# Antibody variants against a NadR/Ttd14 AAA domain

The starting design is an antibody Fv that sits across a helix and the preceding loop of a NadR/Ttd14 AAA domain-containing protein from leotiomyceta. All structures and binding outcomes here are computed; none comes from an experiment.

Target: MKNVYIIGAQSTGKTTLVNAVECKLEETAKNDGWQRPFIIREVARTVLKDKYFSREDISESPKRALQLQEHILAAQLRAETAATALNASNWYICDRSGLDPIVYARYFVGEDAAAAMLTSEAWLGLEGRMKKGIVIVCEAGCTWLIDDGVRLMPKDMEEWMCVDTAFRDLLKTRGIHFSIISKDTTDLNERVEYVEKAIQDALQ

Starting design: VH: QITLKESGPTLVKPTQTLTLTCTVSGFSLTLAFLHWIRQPPGKALEWLGVILTSGRKAYNAAFMSRLTITKDNSKNQVVLTMNNMDPVDTATYYCARQDFLIVGLDYWGQGTLVTVSS VL: DIQMTQSPSSLSASVGDRVTITCKASQDIRIAVAWYQQKPGKAPKLLIYDASKSFTGVPDRFSGSGYGTDFTFTISSLQPEDIATYFCQQDYSDRSTFGQGTKLEIK

Predicted structure:
Amino acid sequence: MKNVYIIGAQSTGKTTLVNAVECKLEETAKNDGWQRPFIIREVARTVLKDKYFSREDISESPKRALQLQEHILAAQLRAETAATALNASNWYICDRSGLDPIVYARYFVGEDAAAAMLTSEAWLGLEGRMKKGIVIVCEAGCTWLIDDGVRLMPKDMEEWMCVDTAFRDLLKTRGIHFSIISKDTTDLNERVEYVEKAIQDALQ
Amino acid sequence: QITLKESGPTLVKPTQTLTLTCTVSGFSLTLAFLHWIRQPPGKALEWLGVILTSGRKAYNAAFMSRLTITKDNSKNQVVLTMNNMDPVDTATYYCARQDFLIVGLDYWGQGTLVTVSS
Amino acid sequence: DIQMTQSPSSLSASVGDRVTITCKASQDIRIAVAWYQQKPGKAPKLLIYDASKSFTGVPDRFSGSGYGTDFTFTISSLQPEDIATYFCQQDYSDRSTFGQGTKLEIK
Repeated sequence: MKNVYIIGAQSTGKTTLVNAVECKLEETAKNDGWQRPFIIREVARTVLKDKYFSREDISESPKRALQLQEHILAAQLRAETAATALNASNWYICDRSGLDPIVYARYFVGEDAAAAMLTSEAWLGLEGRMKKGIVIVCEAGCTWLIDDGVRLMPKDMEEWMCVDTAFRDLLKTRGIHFSIISKDTTDLNERVEYVEKAIQDALQ
Repeated sequence: QITLKESGPTLVKPTQTLTLTCTVSGFSLTLAFLHWIRQPPGKALEWLGVILTSGRKAYNAAFMSRLTITKDNSKNQVVLTMNNMDPVDTATYYCARQDFLIVGLDYWGQGTLVTVSS
Repeated sequence: DIQMTQSPSSLSASVGDRVTITCKASQDIRIAVAWYQQKPGKAPKLLIYDASKSFTGVPDRFSGSGYGTDFTFTISSLQPEDIATYFCQQDYSDRSTFGQGTKLEIK
């Protein structure tokens, strides 16, 4: 079984999709004999809490923005390493990846920060895992997901599209094969079926 | 083993430019931030500046008009340049490493005393 | 720029005493504080990072605490070899700042 990475800009339904795929695979494991994957949740939440970072740190201090993304990269490596050591099923599904903090370093700090992170042993290890895995990008622009009273500001839309472009650009330049779930695929069951098909196709 | 060593002139005349080189070993400059700190004799530590893994720099506001920090990752060197030296700039100059995952300067050079006098 | 006000500037204590040194930041700096020991003629040594975590090889009698603006460094039982000057440092913003130092002497 190949590891699965569900990645992309914020507000693209990644966590909801990961949770729904997890539920569906429990059902499929009973019926089709698939081993249940280990689920690696988004590590950024833990880093923000444990290291006392805030969202203001990302936008107002380039040094703190860089430190945050480096912490997230390190935490992702630890999570994937631990999943391999503890998980008898030999595969996992990630909500995000080691590429995500590099994309955000590019956006908030600059191109040279992302370039430096791309040379790190932590990234090169994670890159190797992603190249052997299934990488699925959730396309930005899912305006149908934004109806909980929190509105996107004009700069948030600009960030959204820039981050989406950066994901695609970096995947291409690093030689990581990926597929895209369209922003126009609004039905959760269809999104789950897309992920399941990608997993099934990789078994052949 | 992590080491840092400052090198450069120990005597500089007023108005001259000071150039100090920090040569590092046991770690990559792509994985750490490098700081310069000075200490006038008998006085407190005074932070001068930092160069990040990205090459981005920040300087103490009191010195930023006369400071430059550069690095060469392939040579394991970080260079401090300070223009228009004055006798009040007489101090021991240190380079120090910050692991980018912590708040703290975990390894320091031994320091070099720079005397500014005619 | 963020100021670090360290107190006291000097301190005299007996072997075995609990020693407390404080730093106050001019703004909220979360946990972005480190503490250093400097002996005469030597470079500073890192003792405490991230406000409260002991660096490698640091004896258990040294500890740090605090969050926000008020930070404390403690030596639980003073030893003769602890005679030194101690510095706090904020590294929250792009521009770091040291406290003015506390010279610790044995009575």

Numbering runs sequentially along each chain, not by an antibody scheme. Heavy F33 lies against target K63, L66 and Q67, while CDR-H3 follows the helix to E70 and H71. Target K63 also meets heavy L52, heavy Q98 and light D91. Beside the helix, light R30, I31 and Y67 gather around target Y52.

## 1. Heavy F100Y

Heavy F100, in CDR-H3, rests against target E70 and makes a backbone hydrogen bond to Q67. With tyrosine, computed binding drops sharply, and the starting design remains the incumbent. The variant cannot be placed reliably, but there may be too little room for the added hydroxyl.

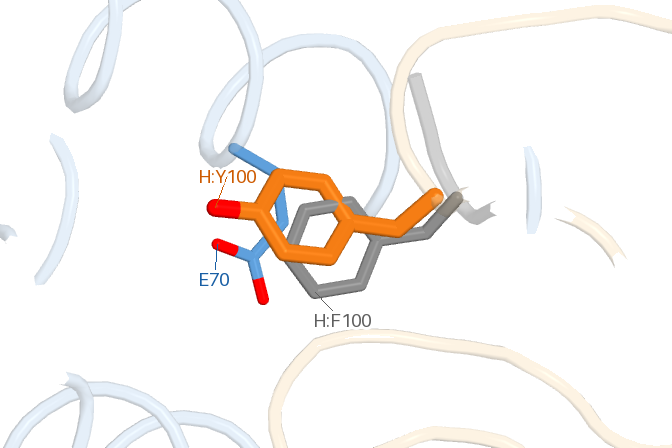
Heavy F100Y near target E70, with the old side chain gray, the new one orange and target residues blue. Throughout, dashed lines are the polar contacts of just the one model drawn; the text goes by what most predictions agree on, which may be fewer bonds.

## 2. Light S54R

Light S54, in CDR-L2, has no persistent contact with the target. The arginine design outperforms in silico and becomes the incumbent. Arginine finds no lasting partner either, so the contacts do not explain the gain.

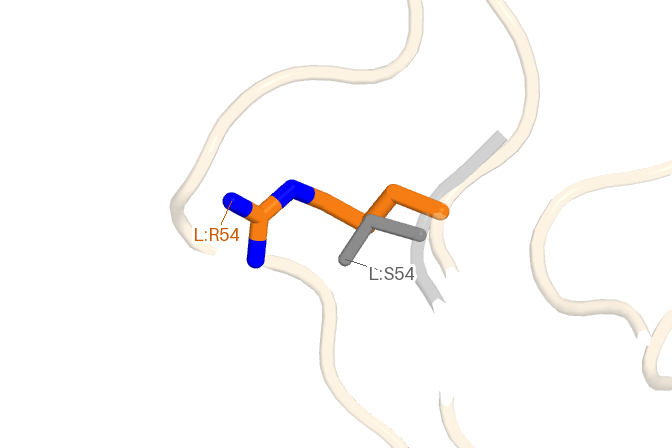
Light S54R, with no target residue near enough to draw.

## 3. Light D91E and light Y92F

In CDR-L3, light D91 forms a salt bridge with target K63, while light Y92 hydrogen-bonds to target D57 and leans on R64. Together the substitutions are predicted to destabilize the complex greatly, and both are dropped.

Glutamate keeps the salt bridge, and phenylalanine keeps the packing but loses the hydrogen bond. The longer acid may fit awkwardly, although this design cannot separate that cost from the missing hydroxyl.

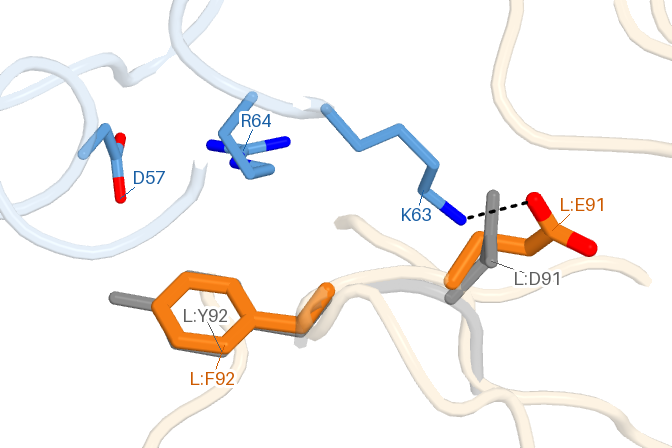
Light D91E and Y92F with target D57, K63 and R64.

## 4. Heavy L101Y and light D50E

Heavy L101, in CDR-H3, touches target E70, H71 and A74, with a backbone hydrogen bond to H71. Light D50, in CDR-L2, pairs with target K51. This design underperforms badly in silico, and the incumbent stands. No dependable pose emerges. Tyrosine could crowd the helix, but the longer acid may also contribute.

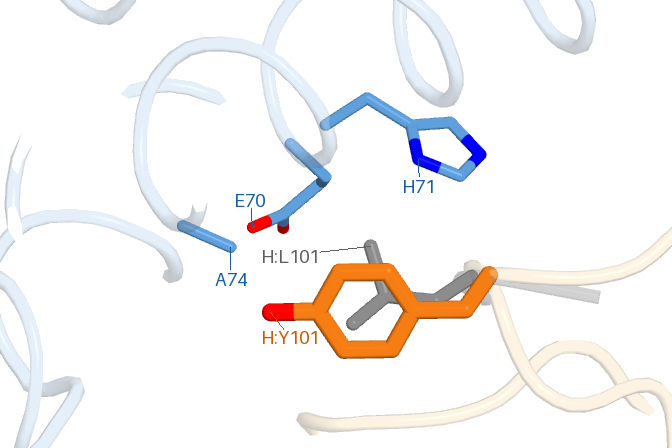
Heavy L101Y with target E70, H71 and A74.

## 5. Heavy F100T

Threonine replaces the ring that lies on target E70, at the position whose backbone bonds to Q67. Computed binding goes up markedly, and heavy F100T joins light S54R in the incumbent.

Both contacts survive, although the salt bridge between light D50 and target K51 disappears. Taken with the tyrosine result, this suggests that a small polar side chain sits more comfortably beside the glutamate than a bulky ring does.

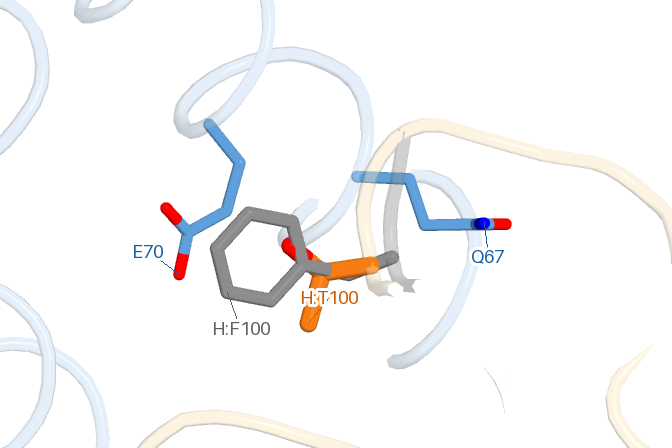
Heavy F100T with target Q67 and E70.

## 6. Light D91Q

A neutral amide replaces the light-chain carboxylate that pairs with target K63. The substitution is predicted to destabilize the complex severely and is not kept. Glutamine holds no consistent contact, and the antibody shifts on the target. The charge pair probably helps fix the antibody's orientation.

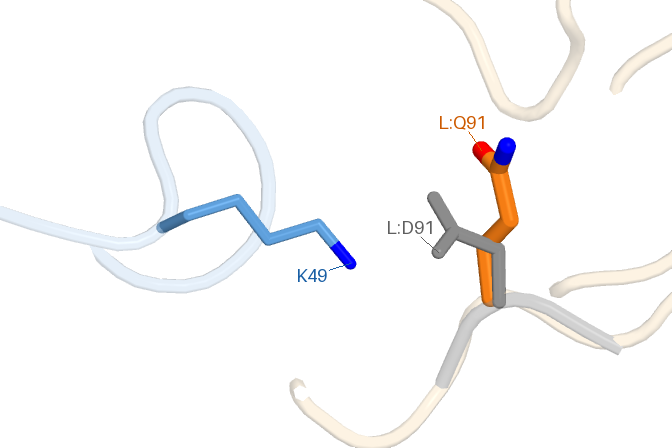
Light D91Q with target K49, the previous binder superposed on the new pose.

## 7. Heavy R56Y

Heavy R56, in CDR-H2, lies against target P62 and hydrogen-bonds to the V109 backbone. Computed binding is essentially unchanged with tyrosine, so arginine stays.

The ring still covers target P62 but loses the hydrogen bond. Elsewhere, light R30 gains a bond to the target Y52 backbone and a salt bridge with D57, while approaching the like-charged R64. These changes may roughly cancel.

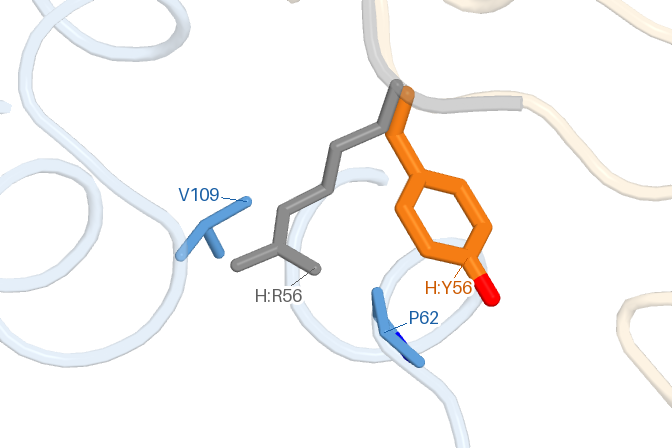
Heavy R56Y with target P62 and V109.

## 8. Heavy T53Q

Heavy T53, also in CDR-H2, only grazes target L66 and A116. The glutamine design underperforms the incumbent in silico and is set aside. It packs against target L66, but heavy R56 loses its bond to the target V109 backbone. Accommodating the longer side chain may disturb the loop.

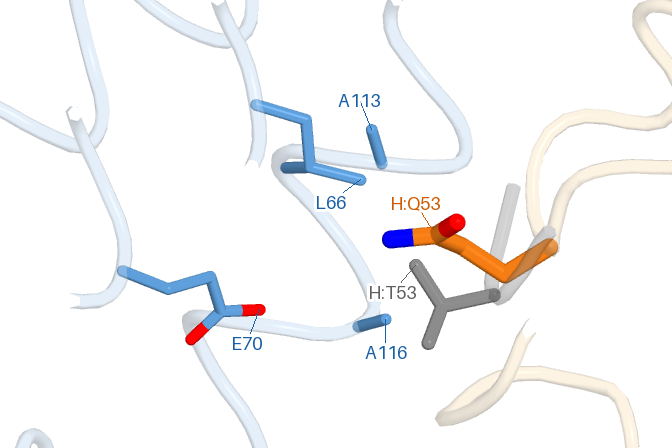
Heavy T53Q with target L66, E70, A113 and A116.

## 9. Heavy F33Q

Heavy F33, in CDR-H1, spreads its ring over target K63, L66 and Q67. With glutamine, computed binding falls steeply, so phenylalanine is retained. The variant has no trustworthy pose. A flexible amide is probably a poor substitute for a flat surface against leucine and the aliphatic stem of lysine.

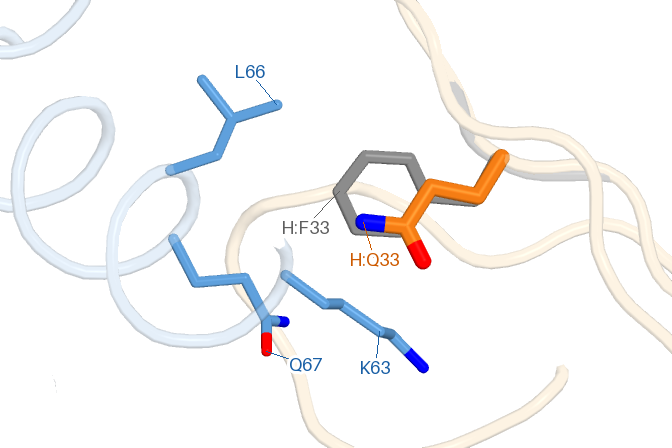
Heavy F33Q superposed on the earlier pose, with target K63, L66 and Q67.

## 10. Heavy F33T

The same ring over target K63, L66 and Q67 now becomes threonine. This design underperforms by a wide margin in silico and is discarded. Its placement is again uncertain. Both smaller polar replacements fare poorly, which suggests that this site needs broad nonpolar cover.

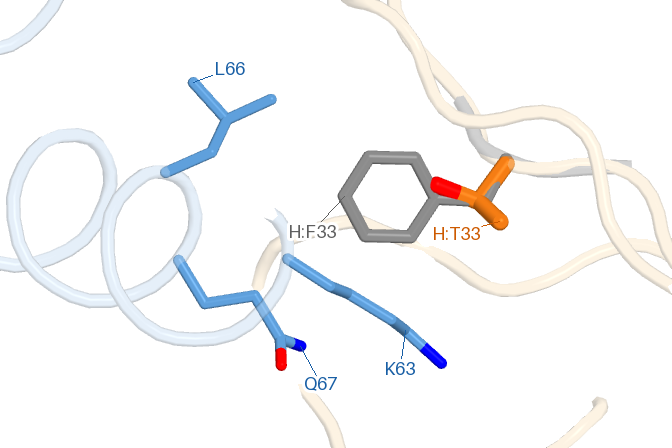
Heavy F33T superposed on the earlier pose, with target K63, L66 and Q67.

## 11. Heavy S54Y and light Y92L

Heavy S54, in CDR-H2, touches target D112 and A113, while light Y92 bonds to target D57 and rests on R64. The design comes out about level in silico, and neither substitution is carried forward.

The new tyrosine additionally reaches target L66 and V109. Leucine exchanges the old contacts for a backbone hydrogen bond to target R64. Light R30 picks up the same contacts as in design 7 but loses its bond to target S54, and heavy R56 releases the target V109 backbone. Gains and losses plausibly offset each other.

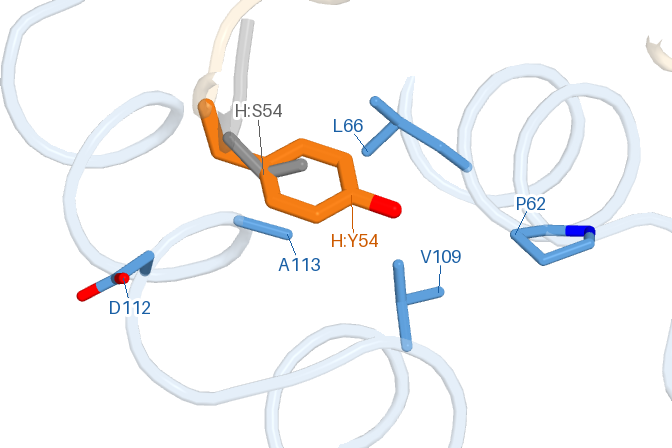
Heavy S54Y with target P62, L66, V109, D112 and A113.

## 12. Heavy L101T and light D91F

Heavy L101 sits on target E70 and H71, and light D91 supplies the salt bridge to target K63. The pair is predicted to destabilize the complex strongly, leaving the incumbent in place. No convincing arrangement is found. Losing the acid could be enough, as design 6 suggests, so the effect of shortening the leucine remains unknown.

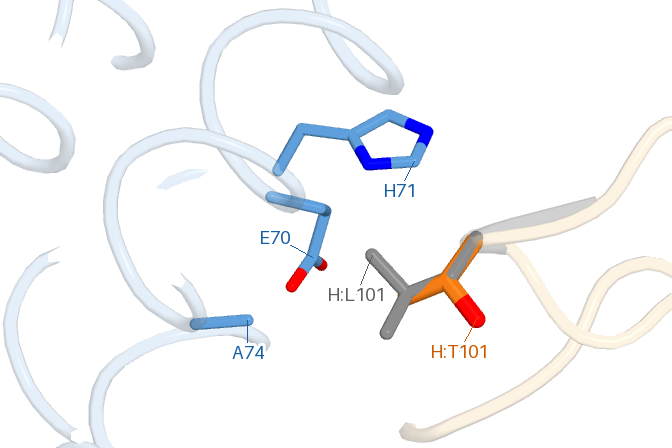
Heavy L101T superposed on the earlier pose, with target E70, H71 and A74.

## 13. Heavy L31R and light Y92F

Heavy L31, in CDR-H1, contacts target S120, and light Y92 engages target D57 and R64. Computed binding goes up, and both substitutions enter the incumbent.

Arginine still touches target S120, and adds a salt bridge to E70 and a hydrogen bond to the A116 backbone. Neighbouring heavy T30 settles against target A116. Light F92 keeps the packing on target R64 and makes a backbone hydrogen bond to it. Target D57 loses the tyrosine hydroxyl but pairs with light R30, which also bonds to the target Y52 backbone.

A long cation reaching the helix glutamate is a plausible source of the gain, though neither substitution is tested alone. Because light F92 is tolerated here, light D91E becomes the likelier culprit in design 3.

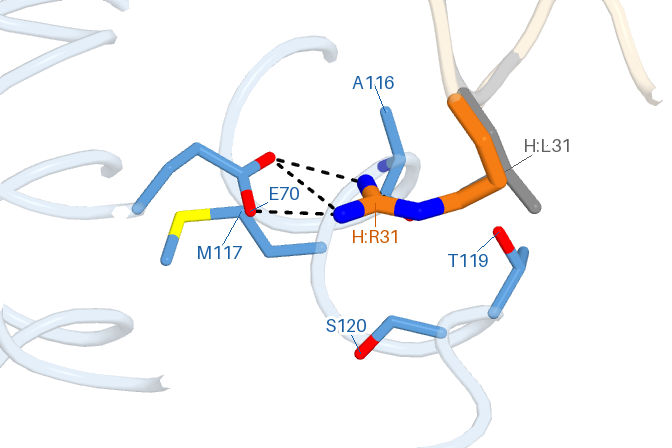
Heavy L31R with target E70, A116, M117, T119 and S120.

## 14. Heavy L34V and heavy R56Q

Heavy L34, in CDR-H1, makes no sustained target contact, whereas heavy R56 meets target P62 and the V109 backbone. Computed binding holds about steady, and the incumbent is kept. Valine likewise stays off the target. Glutamine preserves the hydrogen bond but gives up the proline contact, which appears dispensable in this design.

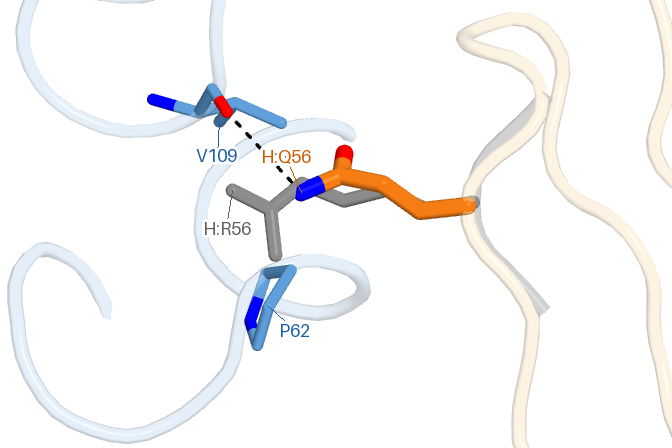
Heavy R56Q with target P62 and V109.

## 15. Heavy R56K and light I31R

Heavy R56 again starts against target P62 and V109, while light I31, in CDR-L1, leans on target Y52. The design roughly matches the incumbent in silico and is not adopted.

Lysine keeps the old contacts and adds packing on target V109. The new arginine stays on target Y52 and forms a salt bridge with target D50. Heavy L52, L101 and V103 gain contact with target P62, A74 and Y52, respectively. However, heavy T100 and I102 lose their backbone bonds to target Q67, and light Y67 leaves target Y52. The additions may simply compensate for weaker anchoring of CDR-H3.

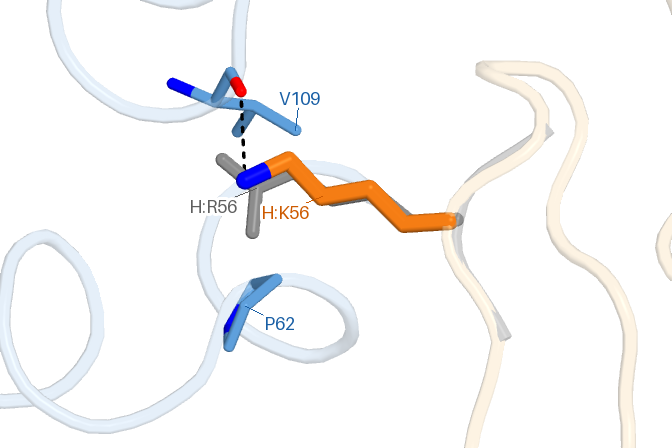
Heavy R56K with target P62 and V109.

## The best design and what the target favors

Design 13 is the best overall. It carries heavy L31R and F100T with light S54R and Y92F, and far outperforms the start in silico, with a confidently predicted interface.

Final design: VH: QITLKESGPTLVKPTQTLTLTCTVSGFSLTRAFLHWIRQPPGKALEWLGVILTSGRKAYNAAFMSRLTITKDNSKNQVVLTMNNMDPVDTATYYCARQDTLIVGLDYWGQGTLVTVSS VL: DIQMTQSPSSLSASVGDRVTITCKASQDIRIAVAWYQQKPGKAPKLLIYDASKRFTGVPDRFSGSGYGTDFTFTISSLQPEDIATYFCQQDFSDRSTFGQGTKLEIK

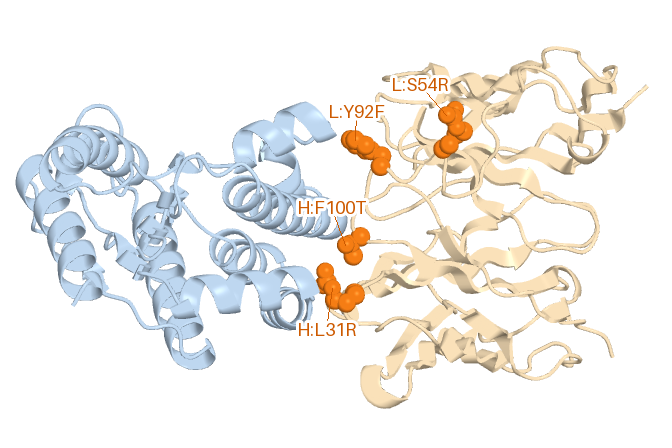
The final complex, with the target pale blue, the binder pale orange and side chains that differ from the start as orange spheres.

The predictions favor a binder built around target K63, with an aromatic ring at heavy 33 and a short acid at light 91, supported by heavy L52, heavy Q98 and light D94. Further along the helix, they favor a small polar residue at heavy 100, with the CDR-H3 backbone bonded to target Q67 and H71. Leucine is the safest choice at heavy 101, although its replacements appear only in pairs.

An arginine at heavy 31 that reaches target E70 is favored in combination with phenylalanine at light 92. Arginine at light 54 helps for no evident structural reason, and heavy 56 accepts varied side chains.

The predictions argue against tyrosine at heavy 100, smaller polar residues at heavy 33, glutamine at heavy 53, and neutralizing or probably even lengthening light D91. Extra contacts offer little computed benefit when existing hydrogen bonds are lost along the way.